Side-chain changes at a nanobody interface with a DUF4314 protein

A surface that mixes exposed hydrophobic groups with charges of both signs asks a binder to cover the former without stranding the latter away from water. The site considered here, on a DUF4314 domain-containing protein from Streptomycetaceae, sets methionine, valine and leucine among aspartates, histidines and arginines. All structures are computed models, and effects on binding are predicted from them rather than measured.

Target sequence: MEPEFSVGDRIKVVLCTDEHDPIPAGATGTVTHWNPHPLVRQLGIAWDAPHAHRRLMLTLVGDGDRVARL

Starting nanobody sequence: QVQLQESGGGLVQPGSSLRLSCAASGFDFDKYAMHWVRQAPGKGPEWVSSIMKYGYFTNYATSVKGRFSISRDNPSKTLYLQMNSLRPEDSAVYYCARSKSKNEYEPTGDDYYRGQGTQVTVSS

Computed backbone of the complex, before any changes:
């Protein structure tokens, strides 16, 4: 069975729920880390410009962040 | 209001170990990534380590990787840093920090809350 995400996958933000400084919908990046635990589902992402300075993970469970694959 | 209180610093010889603690209050501790940042005299702040909210992901500065270990106990709202094989260049004030973003794993600049710090001095 193929994993849901792998390091190197390309993604686009659908929703970043961060209230302080959200990365906007449409921003893209490359997966650097994936935790598939069903209560977590957390992505580490190397963000493309103009967000390349951000060190923000997305948490797909709990925080409700969402992405689409490219 | 966010409150962070570091403890466990001291004066030790090179090669020693220390365990730092940080008591957190005033926010939902288990919802936030937590960090250690240090500042040596005459230097800017240096990010040391981060731990994500469930403890599943940790990250370290290259200078401490393999020697330091970050951990957290969410029920007690406590963050830890186990520092092994301490070197004189590890001497600094160590700050417990919470970034303003919940999932930031390496805070930059001054966009975080921190405590008053605990002094670690490694000297022969």
């Amino acid at each position: 069975m193929e994993p849901e995400f792998s390091v190197g996958d390309r993604i686009k933000v659908v929703l970043c729920t961060d209230e302080h400084d959200p990365i906007p919908a449409g921003a893209t990046g490359t997966v650097t880390h994936w935790n598939p635990h069903p209560l977590v589902r957390q992505l580490g992402i190397a963000w493309d410009a103009p967000h390349a300075h951000r060190r923000l993970m997305l948490t797909l469970v709990g925080d409700g962040d969402r992405v689409a694959r490219l | 209001q966010v409150q962070l209180q570091e403890s466990g610093g001291g004066l030790v010889q090179p090669g020693s170990s220390l365990r730092l603690s940080c008591a957190a209050s005033g926010f939902d501790f288990d919802k936030y990534a937590m960090h250690w940042v240090r500042q040596a005299p005459g230097k800017g702040p240096e990010w040391v380590s981060s731990i994500m909210k469930y403890g599943y992901f940790t990250n370290y500065a290259t200078s401490v990787k393999g020697r330091f270990s970050i951990s957290r106990d969410n029920p007690s709202k406590t963050l830890y840093l186990q520092m092994n094989s301490l070197r004189p260049e590890d001497s600094a004030v160590y700050y417990c920090a919470r970034s303003k973003s919940k999932n930031e794993y390496e805070p930059t600049g001054d966009d975080y809350y921190r405590g008053q710090g605990t002094q670690v001095t490694v000297s022969s």

Residues are numbered sequentially along each chain, not by an antibody scheme. The nanobody meets the target through CDR2 (positions 52 to 57) and CDR3 (100 to 111). Each candidate changes the incumbent, meaning the best nanobody so far.

If Y56F and F57W are applied to CDR2, binding is predicted to go up. Tyr56 touches target Val40, whereas Phe56 also reaches Asn35 and His37. Trp57 keeps its predecessor's contacts with target His33 and Met57, and binder Asn103 gains a hydrogen bond to target Gln42. Broader aromatic coverage may explain the gain, and both changes are carried forward.

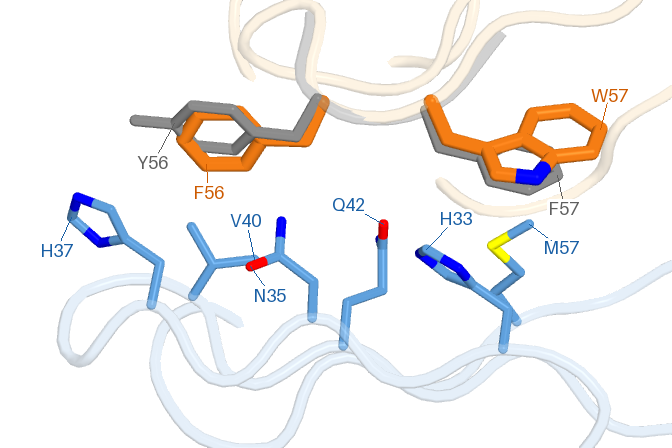
Y56F and F57W near target His33, Asn35, His37, Val40 and Met57, with old side chains gray, new ones orange and target residues blue. Each close-up shows one of several predicted models, with close polar atoms joined by dashes; only those that persist from model to model count as bonds in the text.

M52F with K53P seems to diminish predicted affinity greatly. In the incumbent, Met52 rests against target Met57 and Lys53 forms a salt bridge with target Asp63. The candidate cannot be placed reliably, but proline removes the charge and could distort CDR2.

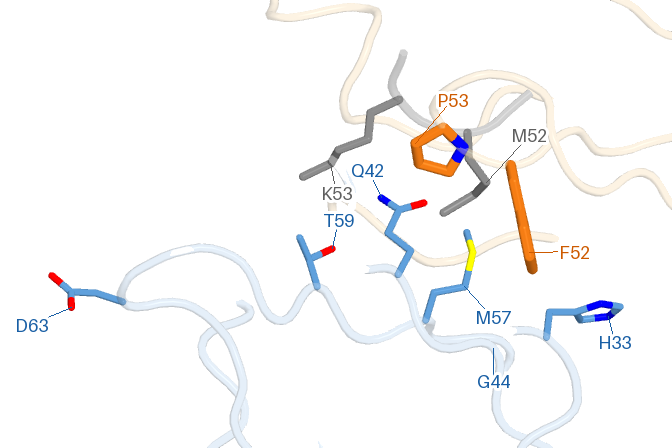
M52F and K53P near target Gln42, Met57, Thr59 and Asp63.

The M52Y/Y105E variant is predicted to bind less tightly than the incumbent. Tyr52 leaves target Met57 for Val40, Gln42 and a hydrogen bond with Thr59. In CDR3, Glu105 keeps the backbone hydrogen bond to target Arg55 and adds a salt bridge to it, but trades contact with Leu56 for His33. The new polar interactions apparently do not repay the lost hydrophobic contact.

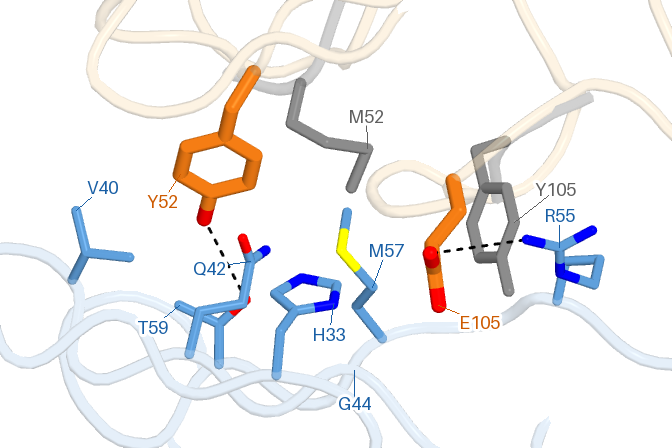
M52Y and Y105E near target His33, Val40, Gln42, Arg55 and Met57.

If Y54R and E106Q are applied, binding is expected to rise. Arg54 extends the tyrosine's contact with target Val40 to Leu39, plausibly through its aliphatic stem. Gln106 lies against target Arg55, which Glu106 only grazes in the incumbent. Their contributions cannot be separated, and both are retained.

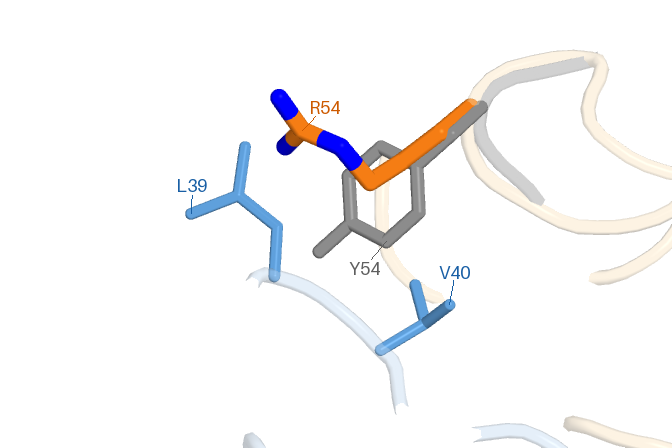
Y54R beside target Leu39 and Val40.

S101E appears to weaken computed affinity sharply. Ser101 hydrogen-bonds to target Asp18, whereas glutamate brings a negative charge close to that carboxylate. Repulsion and crowding probably outweigh its new hydrogen bonds to the target backbone at His20 and Asp21.

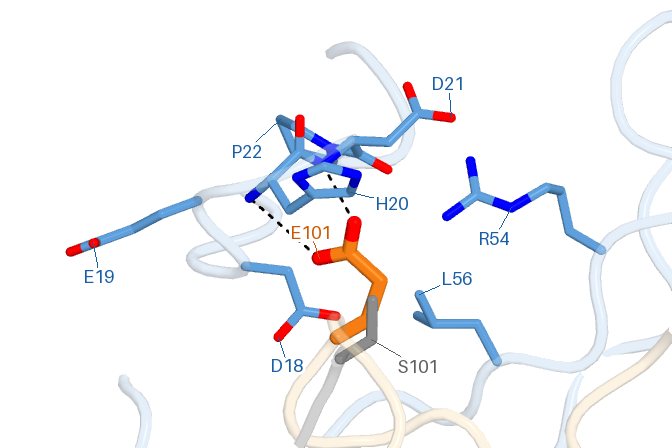
S101E among target Asp18, His20, Asp21 and Leu56.

The R54Y/N103R variant binds far less tightly than the incumbent in the prediction. Asn103 pairs backbone to backbone with target Met57 and hydrogen-bonds to Thr59 and Asp63. Arginine may be too long for that arrangement, but no dependable pose emerges, and the reversion at 54 may contribute.

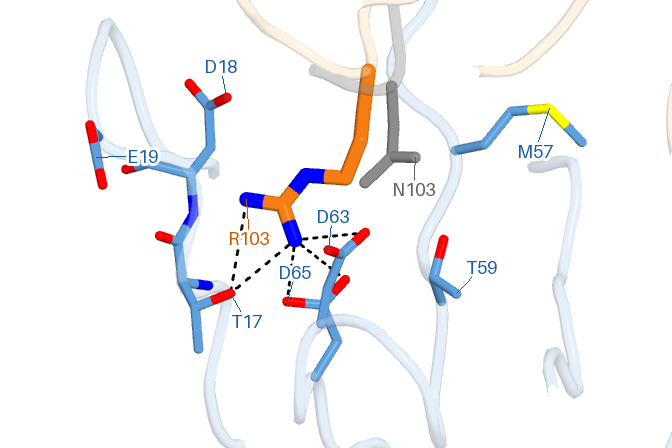
N103R near target Asp18, Met57, Thr59, Asp63 and Asp65.

If W57F and N103F are applied, binding is predicted to fall steeply. The model again settles on no trustworthy geometry. Phenylalanine cannot make the side-chain hydrogen bonds of Asn103, a likely cost, and at 57 it offers target His33 and Met57 a smaller ring.

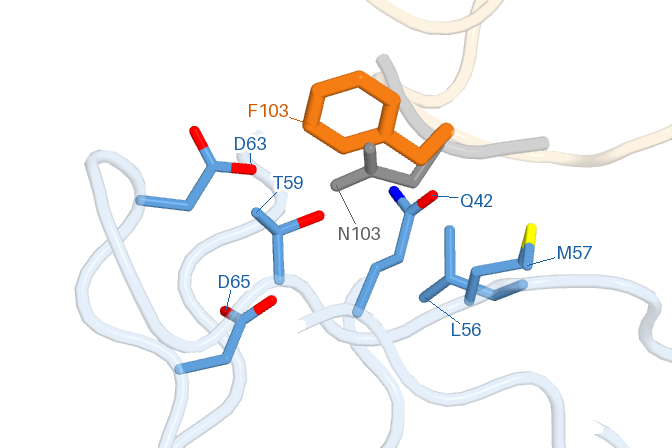
N103F near target Gln42, Met57, Thr59 and Asp63.

M52D with F56T seems to reduce modelled affinity severely. Asp52 gives up target Met57 and only brushes Gln42, while Thr56 exchanges the ring's contacts with target His37 and Val40 for a hydrogen bond to Asn35. Short polar groups probably leave this patch poorly covered.

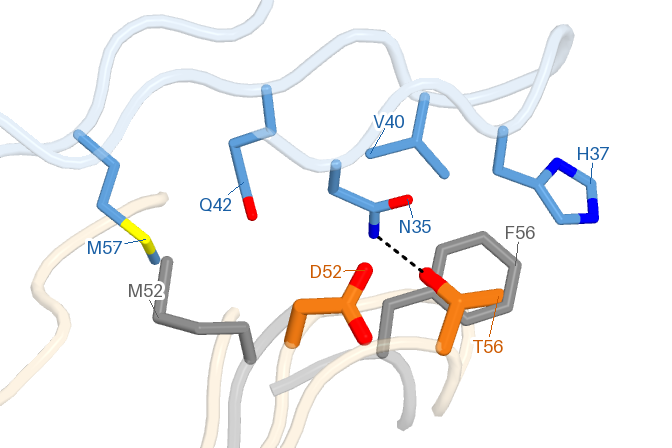
M52D and F56T near target Asn35, His37, Val40, Gln42 and Met57.

The K53R variant is predicted to bind more tightly than the incumbent. Arg53 preserves the lysine's salt bridge to target Asp63 and its contact with Val40, and also reaches Thr59. The broader guanidinium group likely adds contact area at the same charge. This change is carried forward.

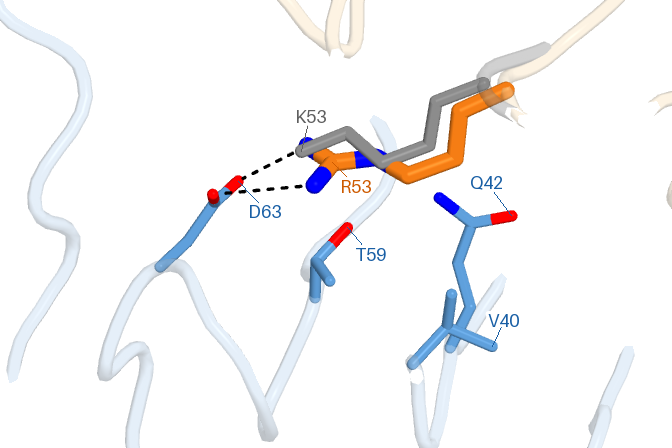
K53R near target Val40, Gln42, Thr59 and Asp63.

If R53Y and K102H are applied, predicted binding drops sharply. Tyr53 finds no stable partner, so the bridge to target Asp63 disappears, and binder Phe56 loses target His37 and Val40. His102, like the lysine, is marginal to the interface, which suggests but does not establish that position 53 is responsible.

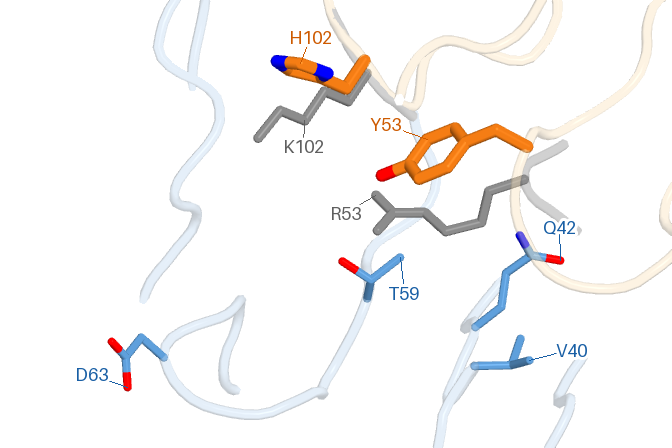
R53Y and K102H, with target Val40, Gln42, Thr59 and Asp63.

K102Y seems to diminish computed affinity greatly. Lys102 only skims target Asp18 and Asp63, whereas Tyr102 hydrogen-bonds to Glu19 and, through its backbone, to Asp18. However, binder Arg53 loses target Val40, Thr59 and Asp63. The lysine may matter indirectly, by offsetting the local negative charge or supporting the pose.

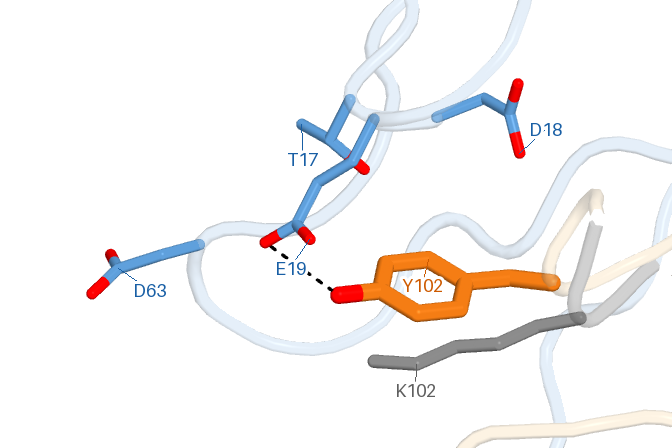
K102Y near target Thr17, Asp18, Glu19 and Asp63.

The F56Q variant is expected to bind less tightly than the incumbent. Gln56 stays on target Val40 and hydrogen-bonds to Gln42, but gives up Asn35 and His37. A flat ring apparently suits this surface better than a flexible amide.

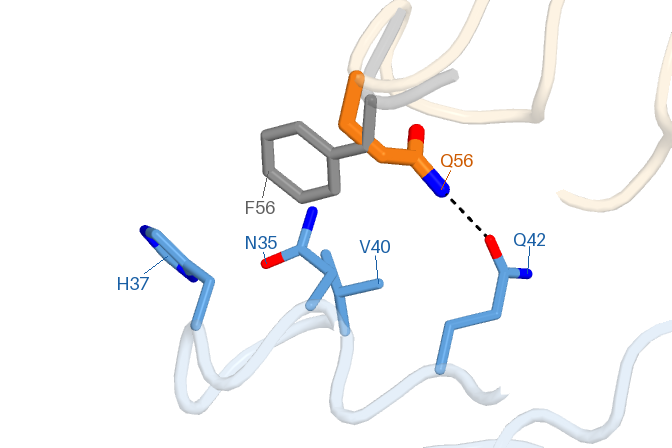
F56Q near target Asn35, His37, Val40 and Gln42.

If W57Y and K102N are applied, modelled binding goes down markedly. Tyr57 still meets target His33 and Met57, and the Asn102 backbone hydrogen-bonds to target Asp18. As with K102Y, binder Arg53 loses its contacts, consistent with a supporting role for Lys102, although the smaller ring may also cost something.

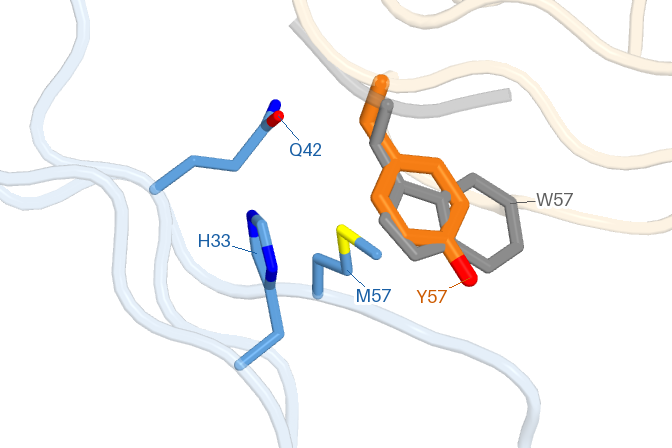
W57Y beside target His33, Gln42 and Met57.

S101N with Q106E appears to cut predicted affinity heavily. Asn101 presses against target Asp18, His20 and Leu56, replacing the serine's hydrogen bond to Asp18 with one to the His20 backbone. Glu106 scarcely reaches target Arg55. Size as well as charge may therefore matter at 101, though that change is not isolated.

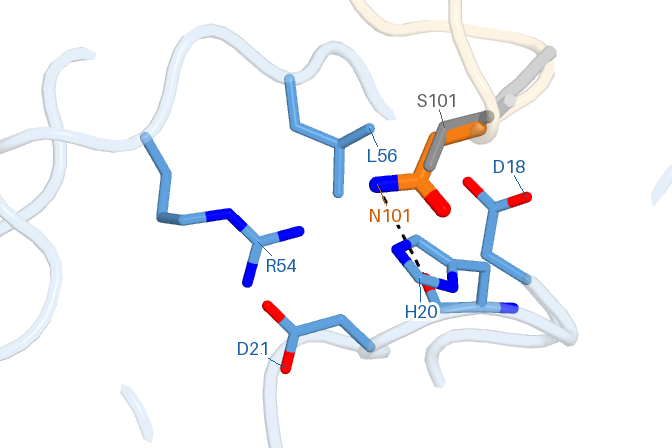
S101N among target Asp18, His20, Asp21 and Leu56.

The W57F/Q106E variant is computed to bind less tightly than the incumbent. Phe57 retains target His33 and Met57, and Glu106 retains target Arg55. Elsewhere, binder Arg54 loses target Leu39 while binder Asp111 gains target His20. These contacts do not clearly explain the decline.

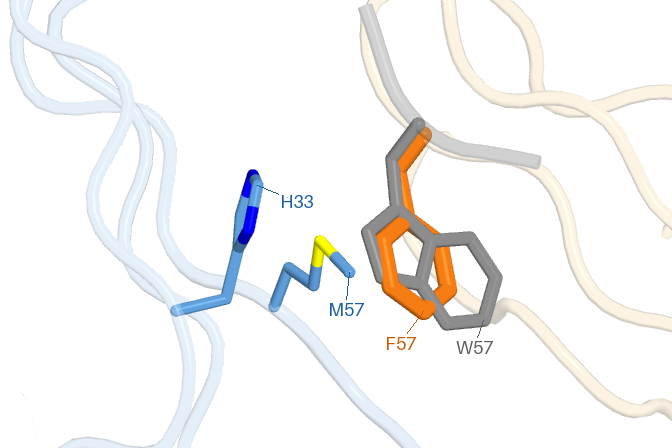
W57F beside target His33 and Met57.

If R53I and W57Y are applied, binding is expected to fall a long way. Tyr57 keeps the tryptophan's partners, but Ile53 forms no salt bridge and only grazes target Gln42. Binder Asn103 also loses its hydrogen bond to target Asp63, so the loss of partners for that carboxylate is a plausible cause.

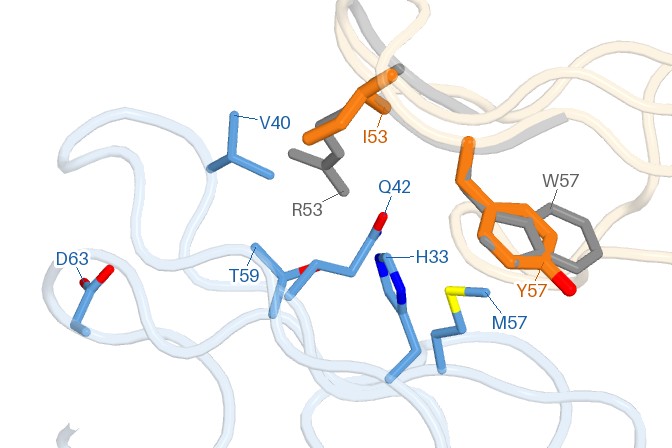
R53I and W57Y near target His33, Gln42, Met57 and Asp63.

Q106D with P107Q seems to lower predicted affinity drastically. Despite its complementary charge, the short Asp106 loses the glutamine's contact with target Arg55. Position 107 remains at the fringe of that arginine, but removing the proline may loosen CDR3.

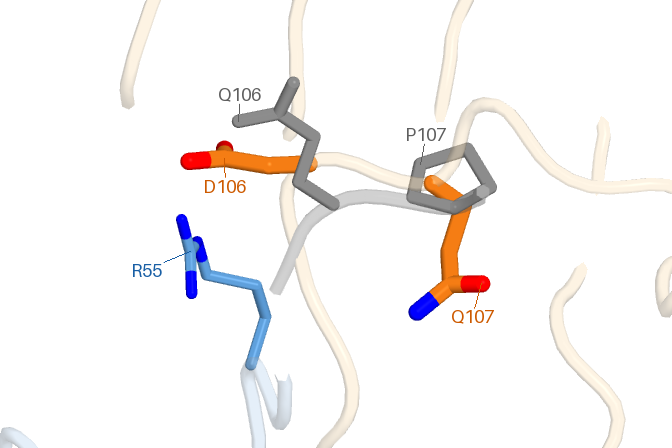
Q106D and P107Q beside target Arg55.

The best design overall carries K53R, Y54R, Y56F, F57W and E106Q. It is predicted to bind far better than the starting nanobody, and its interface is modelled with confidence.

Final nanobody sequence: QVQLQESGGGLVQPGSSLRLSCAASGFDFDKYAMHWVRQAPGKGPEWVSSIMRRGFWTNYATSVKGRFSISRDNPSKTLYLQMNSLRPEDSAVYYCARSKSKNEYQPTGDDYYRGQGTQVTVSS

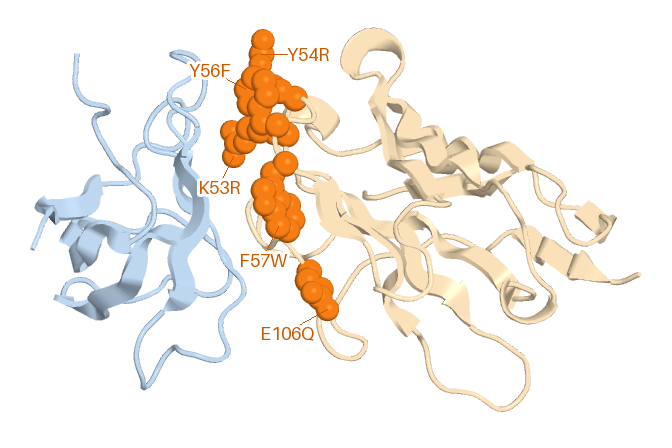
The whole final complex, with the target pale blue, the binder pale orange and side chains that differ from the start as orange spheres.

The predictions favor a CDR2 that covers the target's hydrophobic patch and pairs with the neighboring acid. This means methionine at 52 against target Met57, arginine at 53 bridging to target Asp63, phenylalanine at 56 across target Asn35, His37 and Val40, and tryptophan at 57 over target His33 and Met57. Arginine at 54, beside target Leu39, is favored jointly with glutamine at 106, beside target Arg55.

In CDR3, they favor a small serine at 101 for target Asp18, lysine at 102 despite its sparse contacts, asparagine at 103 for target Thr59 and Asp63, and tyrosine at 105 along target Arg55 to Met57, with backbone pairing preserved at 103 and 105. Only the preferences at 53, 56, 101 and 102 rest on single changes. The predictions disfavor an acid at 101, bulk at 103, polar replacements at 52 or 56, and changes that separate binder Arg53 from target Asp63, even when new hydrogen bonds form elsewhere.